The target is a DUF5804 family protein from Methanomicrobiaceae.

Target sequence: MKVLLIQKEGVDLHSTLLASETSREVLRFYHPKKTDWGVCIEASTLGSALSVVSELKWYIQRYVSQPLCLLSNGIICTPAYAGIIYEREGSVHDSWDLEILYGIKYHTVMDRIVVTPDSAINDISEFSSDMDRTFRARCLIDDLEKMK

Starting minibinder sequence: NSPEENAALIAEIEAAEAILEILENEGMRILDILADKGKDQLSEEEYDELEAEMMHLQKEFNRVNRALRRAKRRLQ

The predicted pose of the binder on its target:
Amino acid sequence: MKVLLIQKEGVDLHSTLLASETSREVLRFYHPKKTDWGVCIEASTLGSALSVVSELKWYIQRYVSQPLCLLSNGIICTPAYAGIIYEREGSVHDSWDLEILYGIKYHTVMDRIVVTPDSAINDISEFSSDMDRTFRARCLIDDLEKMK
Amino acid sequence: NSPEENAALIAEIEAAEAILEILENEGMRILDILADKGKDQLSEEEYDELEAEMMHLQKEFNRVNRALRRAKRRLQ
């Protein structure tokens, strides 16, 4: 499992997290890897991934554009969705209709769109063509309220 | 649950949410100081005290947040 921390514009998140004693202590048993868009942290369990997100709460609020989780089955999701899976003892839904497509450009989240079964394939393709890469994440309704 | 049990749970939830807001604001204030001033403008002792307080606030936030989640499950 992985925690994906997408940095805010103008932030070198890897250097920022390693400069603080508090964040180094949280990460002491992890090997945070620098990426073009922020930091990737490997976690052995869903519980430890969610613990990292919780223990980095203030650093995430200040320096992170979007935290995401990559589940062991390859599903990318928000921490809110991952929290529901954790409370269900790791049972991942067979299907899920609500997603956010995060567009990465210039090392940060440039834009994002909500994706549902009603979304046009051409709209998704046009959004993605403008970006260096994308992350398509399962989310909860509460995650949409934060986009406002 | 009885109406009385639900009223007690709602009060517990509201108290926990108020505490979490205070802890969140204090943690952000301290992190702003550490980020803006750093080791260049703070003594080693001042810097270490702020970092220790951040660790304390983090532990307190996690404890209160777990209690909040438990209360919300019991309400439903």
């Amino acid at each position: 499992m992985k925690v994906l921390l997408i940095q805010k514009e103008g932030v070198d998140l890897h250097s920022t997290l390693l400069a603080s004693e508090t964040s180094r202590e949280v990460l002491r048993f992890y090997h945070p890897k620098k990426t073009d868009w922020g930091v990737c942290i490997e976690a052995s369990t869903l519980g430890s991934a969610l613990s990292v997100v919780s223990e980095l709460k203030w650093y995430i609020q200040r320096y992170v554009s979007q935290p995401l989780c990559l589940l062991s089955n390859g599903i990318i999701c928000t921490p809110a969705y991952a929290g529901i899976i954790y409370e269900r003892e790791g049972s991942v839904h067979d299907s899920w209709d609500l997603e956010i497509l995060y567009g990465i450009k210039y090392h940060t989240v440039m834009d994002r769109i909500v994706v549902t079964p009603d979304s046009a394939i051409n709209d998704i393709s046009e959004f993605s063509s403008d970006m260096d890469r994308t992350f398509r994440a399962r989310c909860l309704i509460d995650d949409l309220e934060k986009m406002k | 649950n009885s109406p009385e049990e639900n009223a007690a749970l709602i009060a517990e939830i509201e108290a926990a949410e108020a505490i979490l807001e205070i802890l969140e604001n204090e943690g952000m204030r301290i992190l702003d100081i550490l980020a803006d001033k750093g080791k260049d403008q703070l003594s080693e002792e001042e810097y270490d005290e702020l970092e220790a307080e951040m660790m304390h606030l983090q532990k307190e936030f996690n404890r209160v947040n777990r209690a909040l989640r438990r209360a919300k499950r019991r309400l439903q």

All structures and binding effects here are computed predictions, and confirming them would take experiments.

## Candidate 1: D32E/E51D/L57P

In the starting binder, our baseline, Asp32 forms a salt bridge with target Arg62, Glu51 hydrogen-bonds to target Ser20, Glu21 and Thr22, and Leu57 rests against target Trp58. Mutating them together is predicted to impair binding severely, and no reliable complex emerges. Proline within a helix is a natural suspect, though the shorter Asp51 may also struggle to reach its partners.

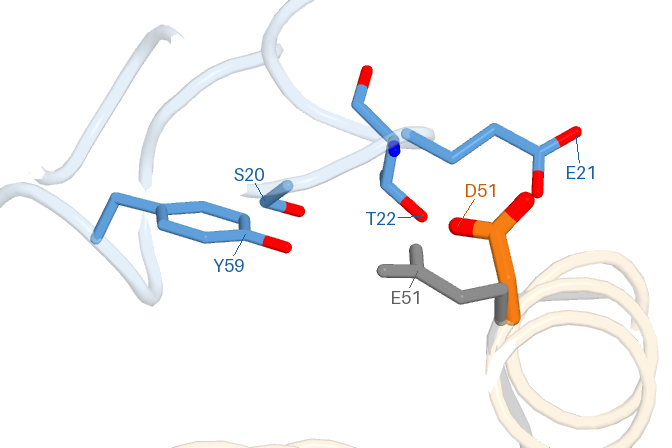
E51D overlaid on the baseline pose near target Ser20, Glu21, Thr22 and Tyr59, with the old side chain gray, the new one orange and target residues blue. In every panel, a dashed line is a polar contact in that particular model; the discussion ignores those that don't recur across predictions.

## Candidate 2: M54Q

Met54, on the binder's second helix, lies against target Thr22 and Trp58. With glutamine there, the binder is predicted to bind more weakly. Its placement is uncertain, but a polar amide is probably a poor substitute for a greasy side chain beside the tryptophan ring.

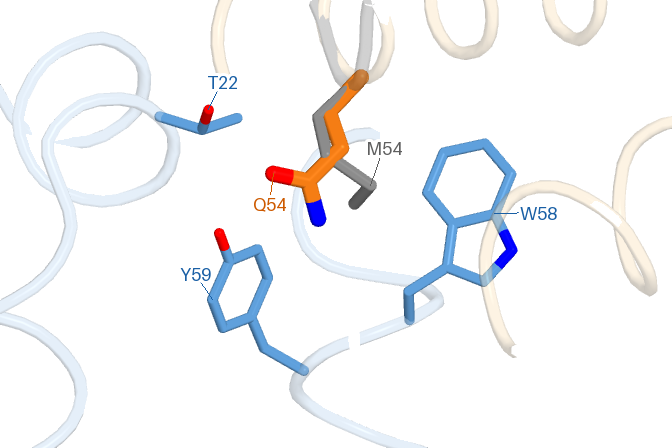
M54Q overlaid on the baseline pose, with target Thr22, Trp58 and Tyr59.

## Candidate 3: E24W/M54H/N62L

Binder Glu24 pairs with target Lys57 and hydrogen-bonds to Trp58 and Gln61. It changes along with Met54, which covers target Thr22 and Trp58, and Asn62, which hydrogen-bonds to target Ser54. The combination is expected to hurt badly. There is no dependable structure to inspect, and the blame cannot be assigned to any one mutation.

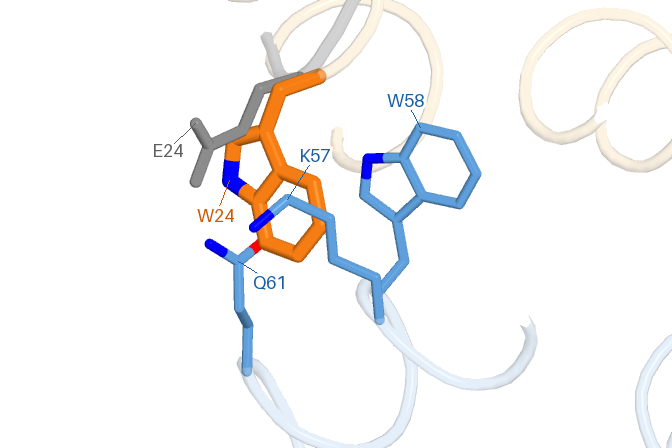
E24W overlaid on the baseline pose, with target Lys57, Trp58 and Gln61.

## Candidate 4: N62H

Here binder Asn62, the partner of target Ser54, changes alone. Histidine is predicted to impair binding sharply. The complex cannot be modelled with confidence, but the ring may be too bulky for a spot that accommodates a small amide.

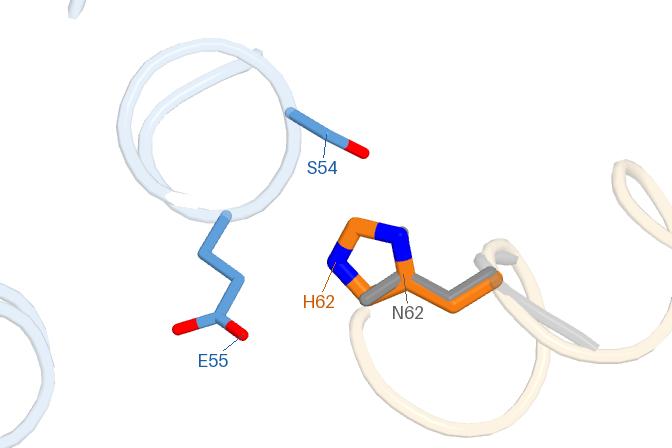
N62H overlaid on the baseline pose, with target Ser54 and Glu55.

## Candidate 5: E24D/M28F/M54L

Binder Glu24, paired with target Lys57, is shortened, and two methionines are replaced: Met28, against target Trp58, Gln61 and Arg62, and Met54, against target Thr22 and Trp58. This candidate is predicted to bind much more tightly and becomes the baseline.

Asp24 keeps the salt bridge and makes a side-chain hydrogen bond to target Trp58, while letting go of Gln61. Phe28 touches target Trp58 and Gln61, and Leu54 retains its predecessor's partners. A better fit around the tryptophan seems likely, though this comparison cannot separate the mutations.

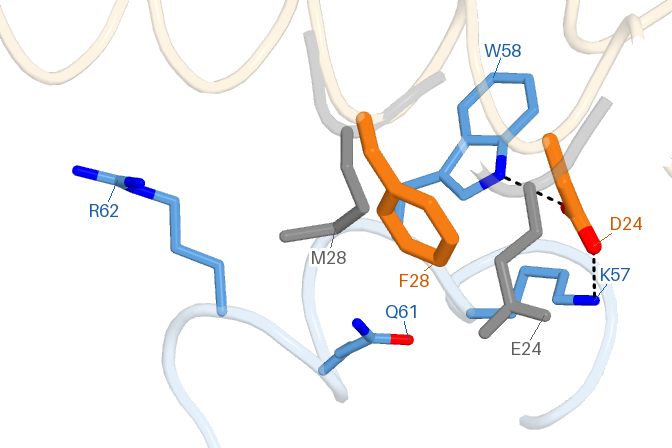
E24D and M28F, with target Lys57, Trp58, Gln61 and Arg62.

## Candidate 6: Q58I

The binder's Gln58 sits against target Thr22, Glu55 and Trp58 and hydrogen-bonds to the Glu55 backbone. Isoleucine is expected to hurt, so glutamine stays. Ile58 still touches target Glu55 and Trp58 but loses Thr22 and the hydrogen bond, and binder Phe28 slips off the tryptophan. A branched, nonpolar side chain may fit here less well than a slender amide.

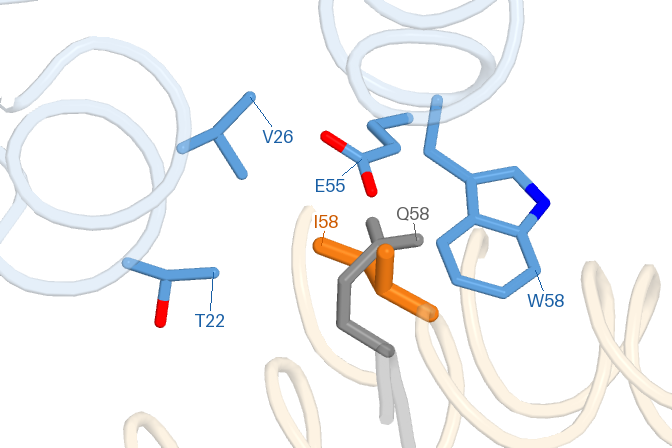
Q58I, with target Thr22, Val26, Glu55 and Trp58.

## Candidate 7: L57P

Binder Leu57 leans on target Trp58 from the second helix. Proline alone is predicted to impair binding greatly, leaving no trustworthy complex. It lacks the backbone NH that a helix needs and probably distorts this one, which could also account for candidate 1.

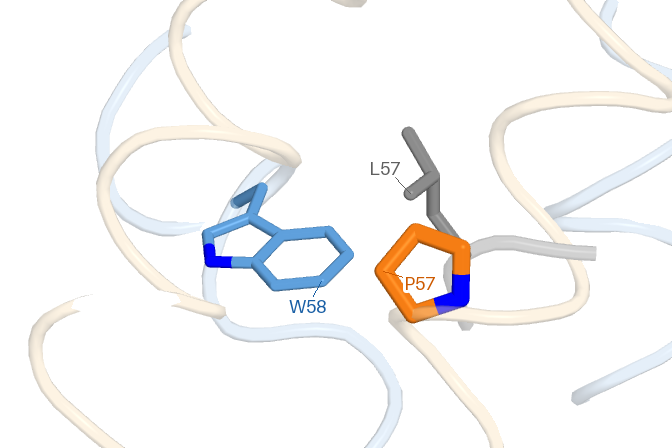
L57P, with target Trp58.

## Candidate 8: F28M

Binder Phe28, in contact with target Trp58 and Gln61, returns to methionine. The change is predicted to improve binding and is carried forward. Met28 touches the same residues, while binder Leu54 now also reaches target Tyr59. A flexible chain may settle here more easily than a rigid ring. This suggests that the gain in candidate 5 comes from E24D, M54L or both.

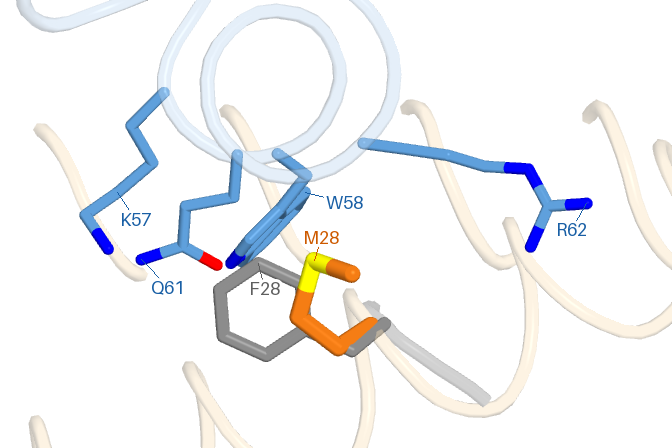
F28M, with target Lys57, Trp58, Gln61 and Arg62.

## Candidate 9: D24L

On the binder's first helix, Asp24 holds a salt bridge to target Lys57 and hydrogen bonds to Trp58. The leucine variant is predicted to bind far more weakly. Although its position on the target is unresolved, leucine cannot make aspartate's polar side-chain contacts and presumably offers too little packing in exchange.

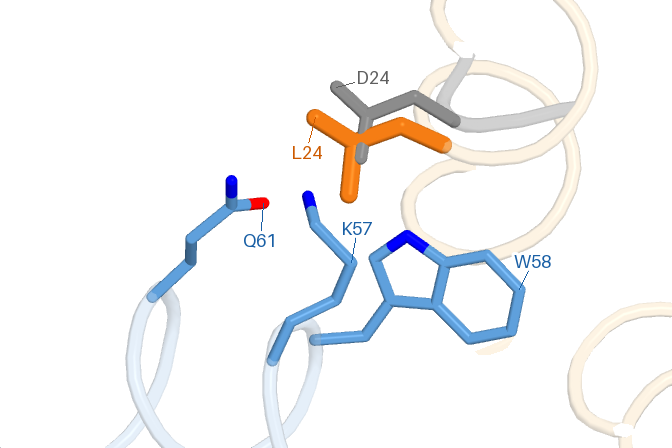
D24L overlaid on the baseline pose, with target Lys57, Trp58 and Gln61.

## Candidate 10: L54V

Binder Leu54 nestles among target Thr22, Trp58 and Tyr59. Swapping it for valine is expected to hurt a great deal, and yields no convincing complex. Being hydrophobic is apparently not enough: valine has a shorter reach, and its branch next to the backbone is less comfortable in a helix.

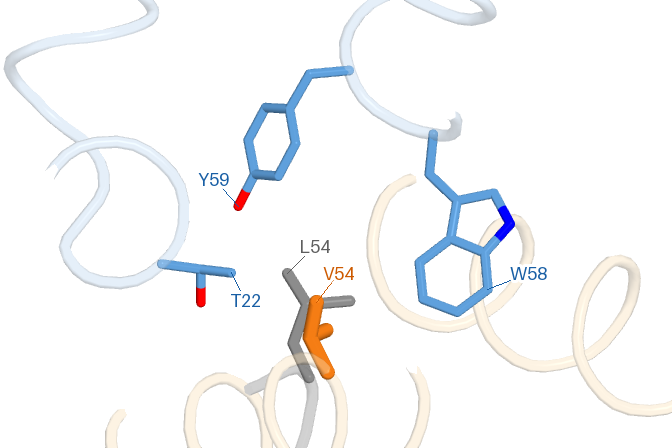
L54V, with target Thr22, Trp58 and Tyr59.

## Candidate 11: D24E

Binder Asp24, which links target Lys57 and Trp58, goes back to glutamate. The extra carbon is predicted to impair binding substantially, so aspartate remains.

Glu24 keeps the salt bridge and regains a hydrogen bond to target Gln61, but loses the side-chain hydrogen bond to Trp58. Binder Asp48 also ends up near the like-charged target Glu21. Charge alone seems insufficient at position 24, where direct side-chain contact with the tryptophan may matter more.

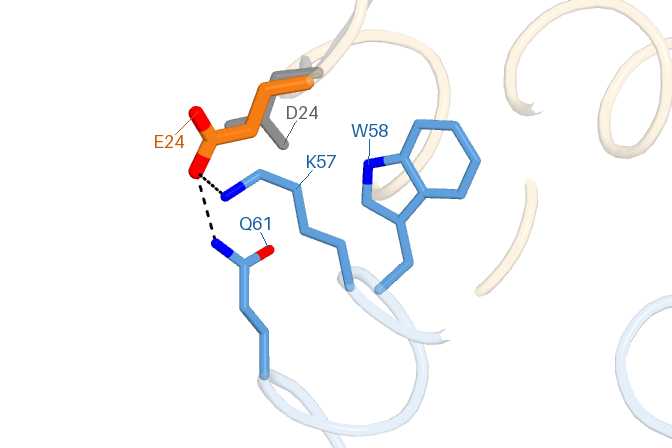
D24E, with target Lys57, Trp58 and Gln61.

## Candidate 12: Q58E

In the current baseline, binder Gln58 lies against target Trp58. With glutamate, nearly identical in shape, the design is predicted to bind much more weakly. No reliable structure shows why, but partly burying a negative charge near target Glu55 would plausibly be costly.

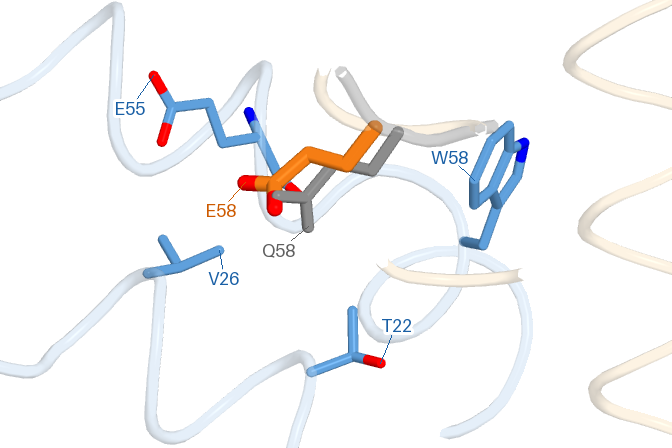
Q58E overlaid on the baseline pose, with target Thr22, Val26, Glu55 and Trp58.

## Candidate 13: F61D

The ring of binder Phe61 rests on target Lys57 and Trp58. Replacing it with aspartate is expected to help, and this candidate becomes the baseline. Asp61 forms a salt bridge with target Lys57 while still touching Trp58, and binder Gln58 picks up target Thr22 and Val26. Some contacts go, including that of binder Leu54 with target Tyr59, but a second acid beside the lysine probably outweighs them.

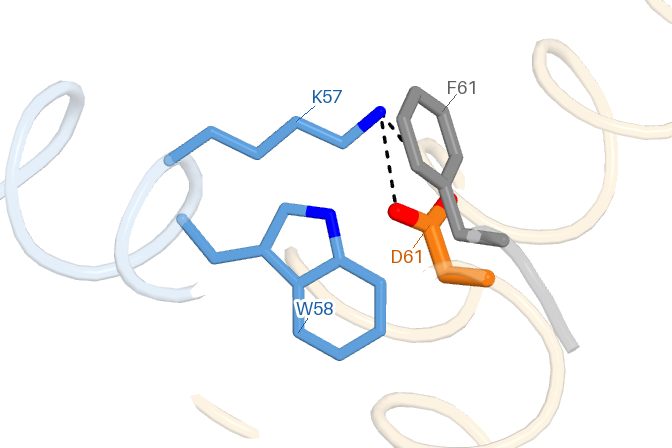
F61D, with target Lys57 and Trp58.

## Candidate 14: L20F/D24L/R69K

Binder Leu20 only grazes target Lys57, Asp24 bonds to target Lys57 and Trp58, and Arg69 hydrogen-bonds to target Ser54. Together, the mutations are predicted to impair binding heavily, with no clear docking arrangement. D24L is the likeliest cause given candidate 9, although the other two may contribute.

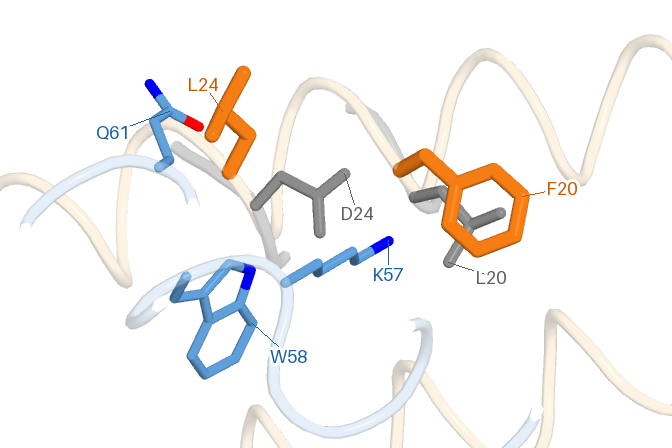
D24L and L20F overlaid on the baseline pose, with target Lys57, Trp58 and Gln61.

## Candidate 15: D36K

Binder Asp36 forms a salt bridge with target Arg62. Reversing its charge is predicted to leave binding about the same, and the baseline keeps aspartate. Lys36 merely brushes the arginine. The lost bridge may be dispensable because binder Asp32 also pairs with that residue.

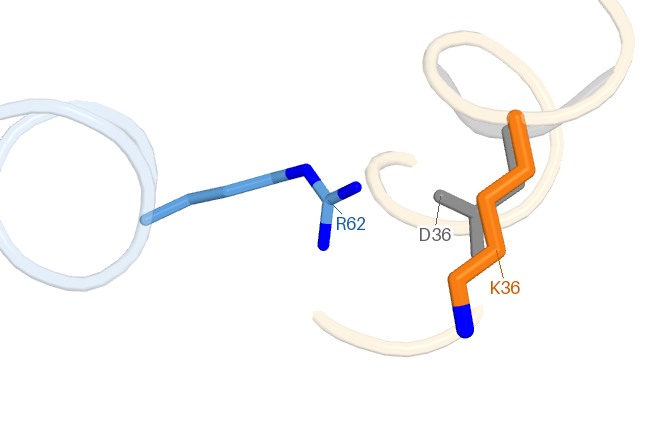
D36K, with target Arg62.

## Candidate 16: D24W

Binder Asp24, still bonded to target Lys57 and Trp58, becomes tryptophan. This is expected to make little difference, and the mutation is not carried forward. Trp24 spreads across target Lys57, Trp58 and Gln61 and makes a backbone hydrogen bond with Trp58, while binder Asp61 loses touch with that ring. Broad packing, beyond what leucine could supply, may make up for the missing salt bridge.

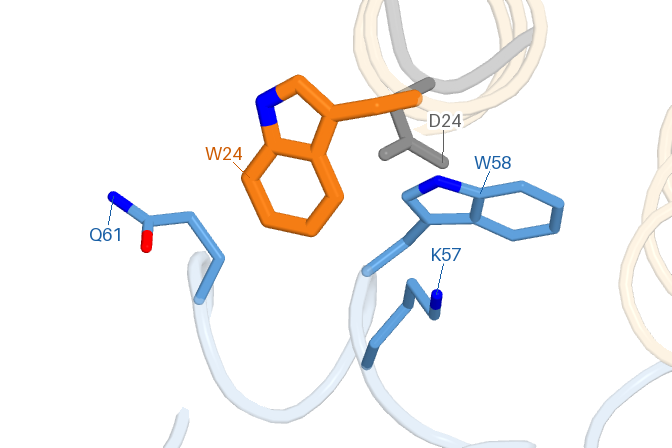
D24W, with target Lys57, Trp58 and Gln61.

## What this target wants

The best design overall is candidate 13. It differs from the start by E24D/M54L/F61D and is predicted to bind much more tightly, with a confidently modelled interface.

Final sequence: NSPEENAALIAEIEAAEAILEILDNEGMRILDILADKGKDQLSEEEYDELEAELMHLQKEDNRVNRALRRAKRRLQ

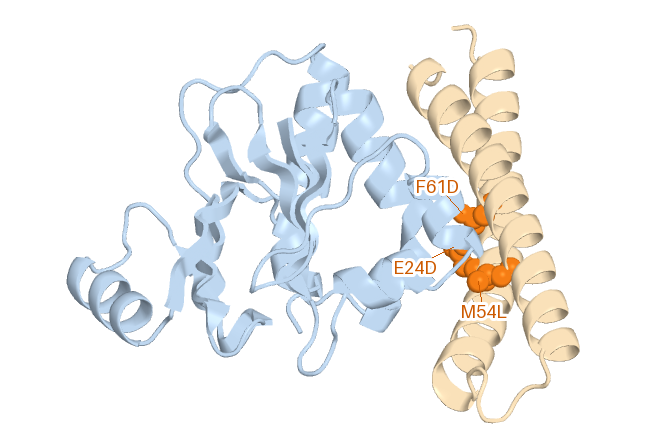
The whole final complex, with the target pale blue, the binder pale orange and side chains that differ from the start as orange spheres.

The predictions favor a binder that surrounds target Trp58 with nonpolar side chains from both helices: Met28, Leu31, Leu54 and Leu57. Shape matters, with methionine preferred to phenylalanine at binder position 28, and leucine to valine at 54. Alongside them, neutral amides suit binder positions 58 and 62.

Near target Lys57, the favored residues are short acids at binder positions 24 and 61. Position 24 appears to need a side chain that also engages target Trp58, through aspartate's hydrogen bond or tryptophan's broad face. Further out, binder Glu51 and Met55 contact the region around target Thr22, and binder Asp32 pairs with target Arg62, though none of these is tested alone. The charge on binder Asp36 looks optional.

The predictions argue against proline at binder position 57, glutamine or valine at 54, leucine or glutamate at 24, isoleucine or glutamate at 58, and histidine at 62. Around target Trp58, even a conservative swap can carry a large predicted cost.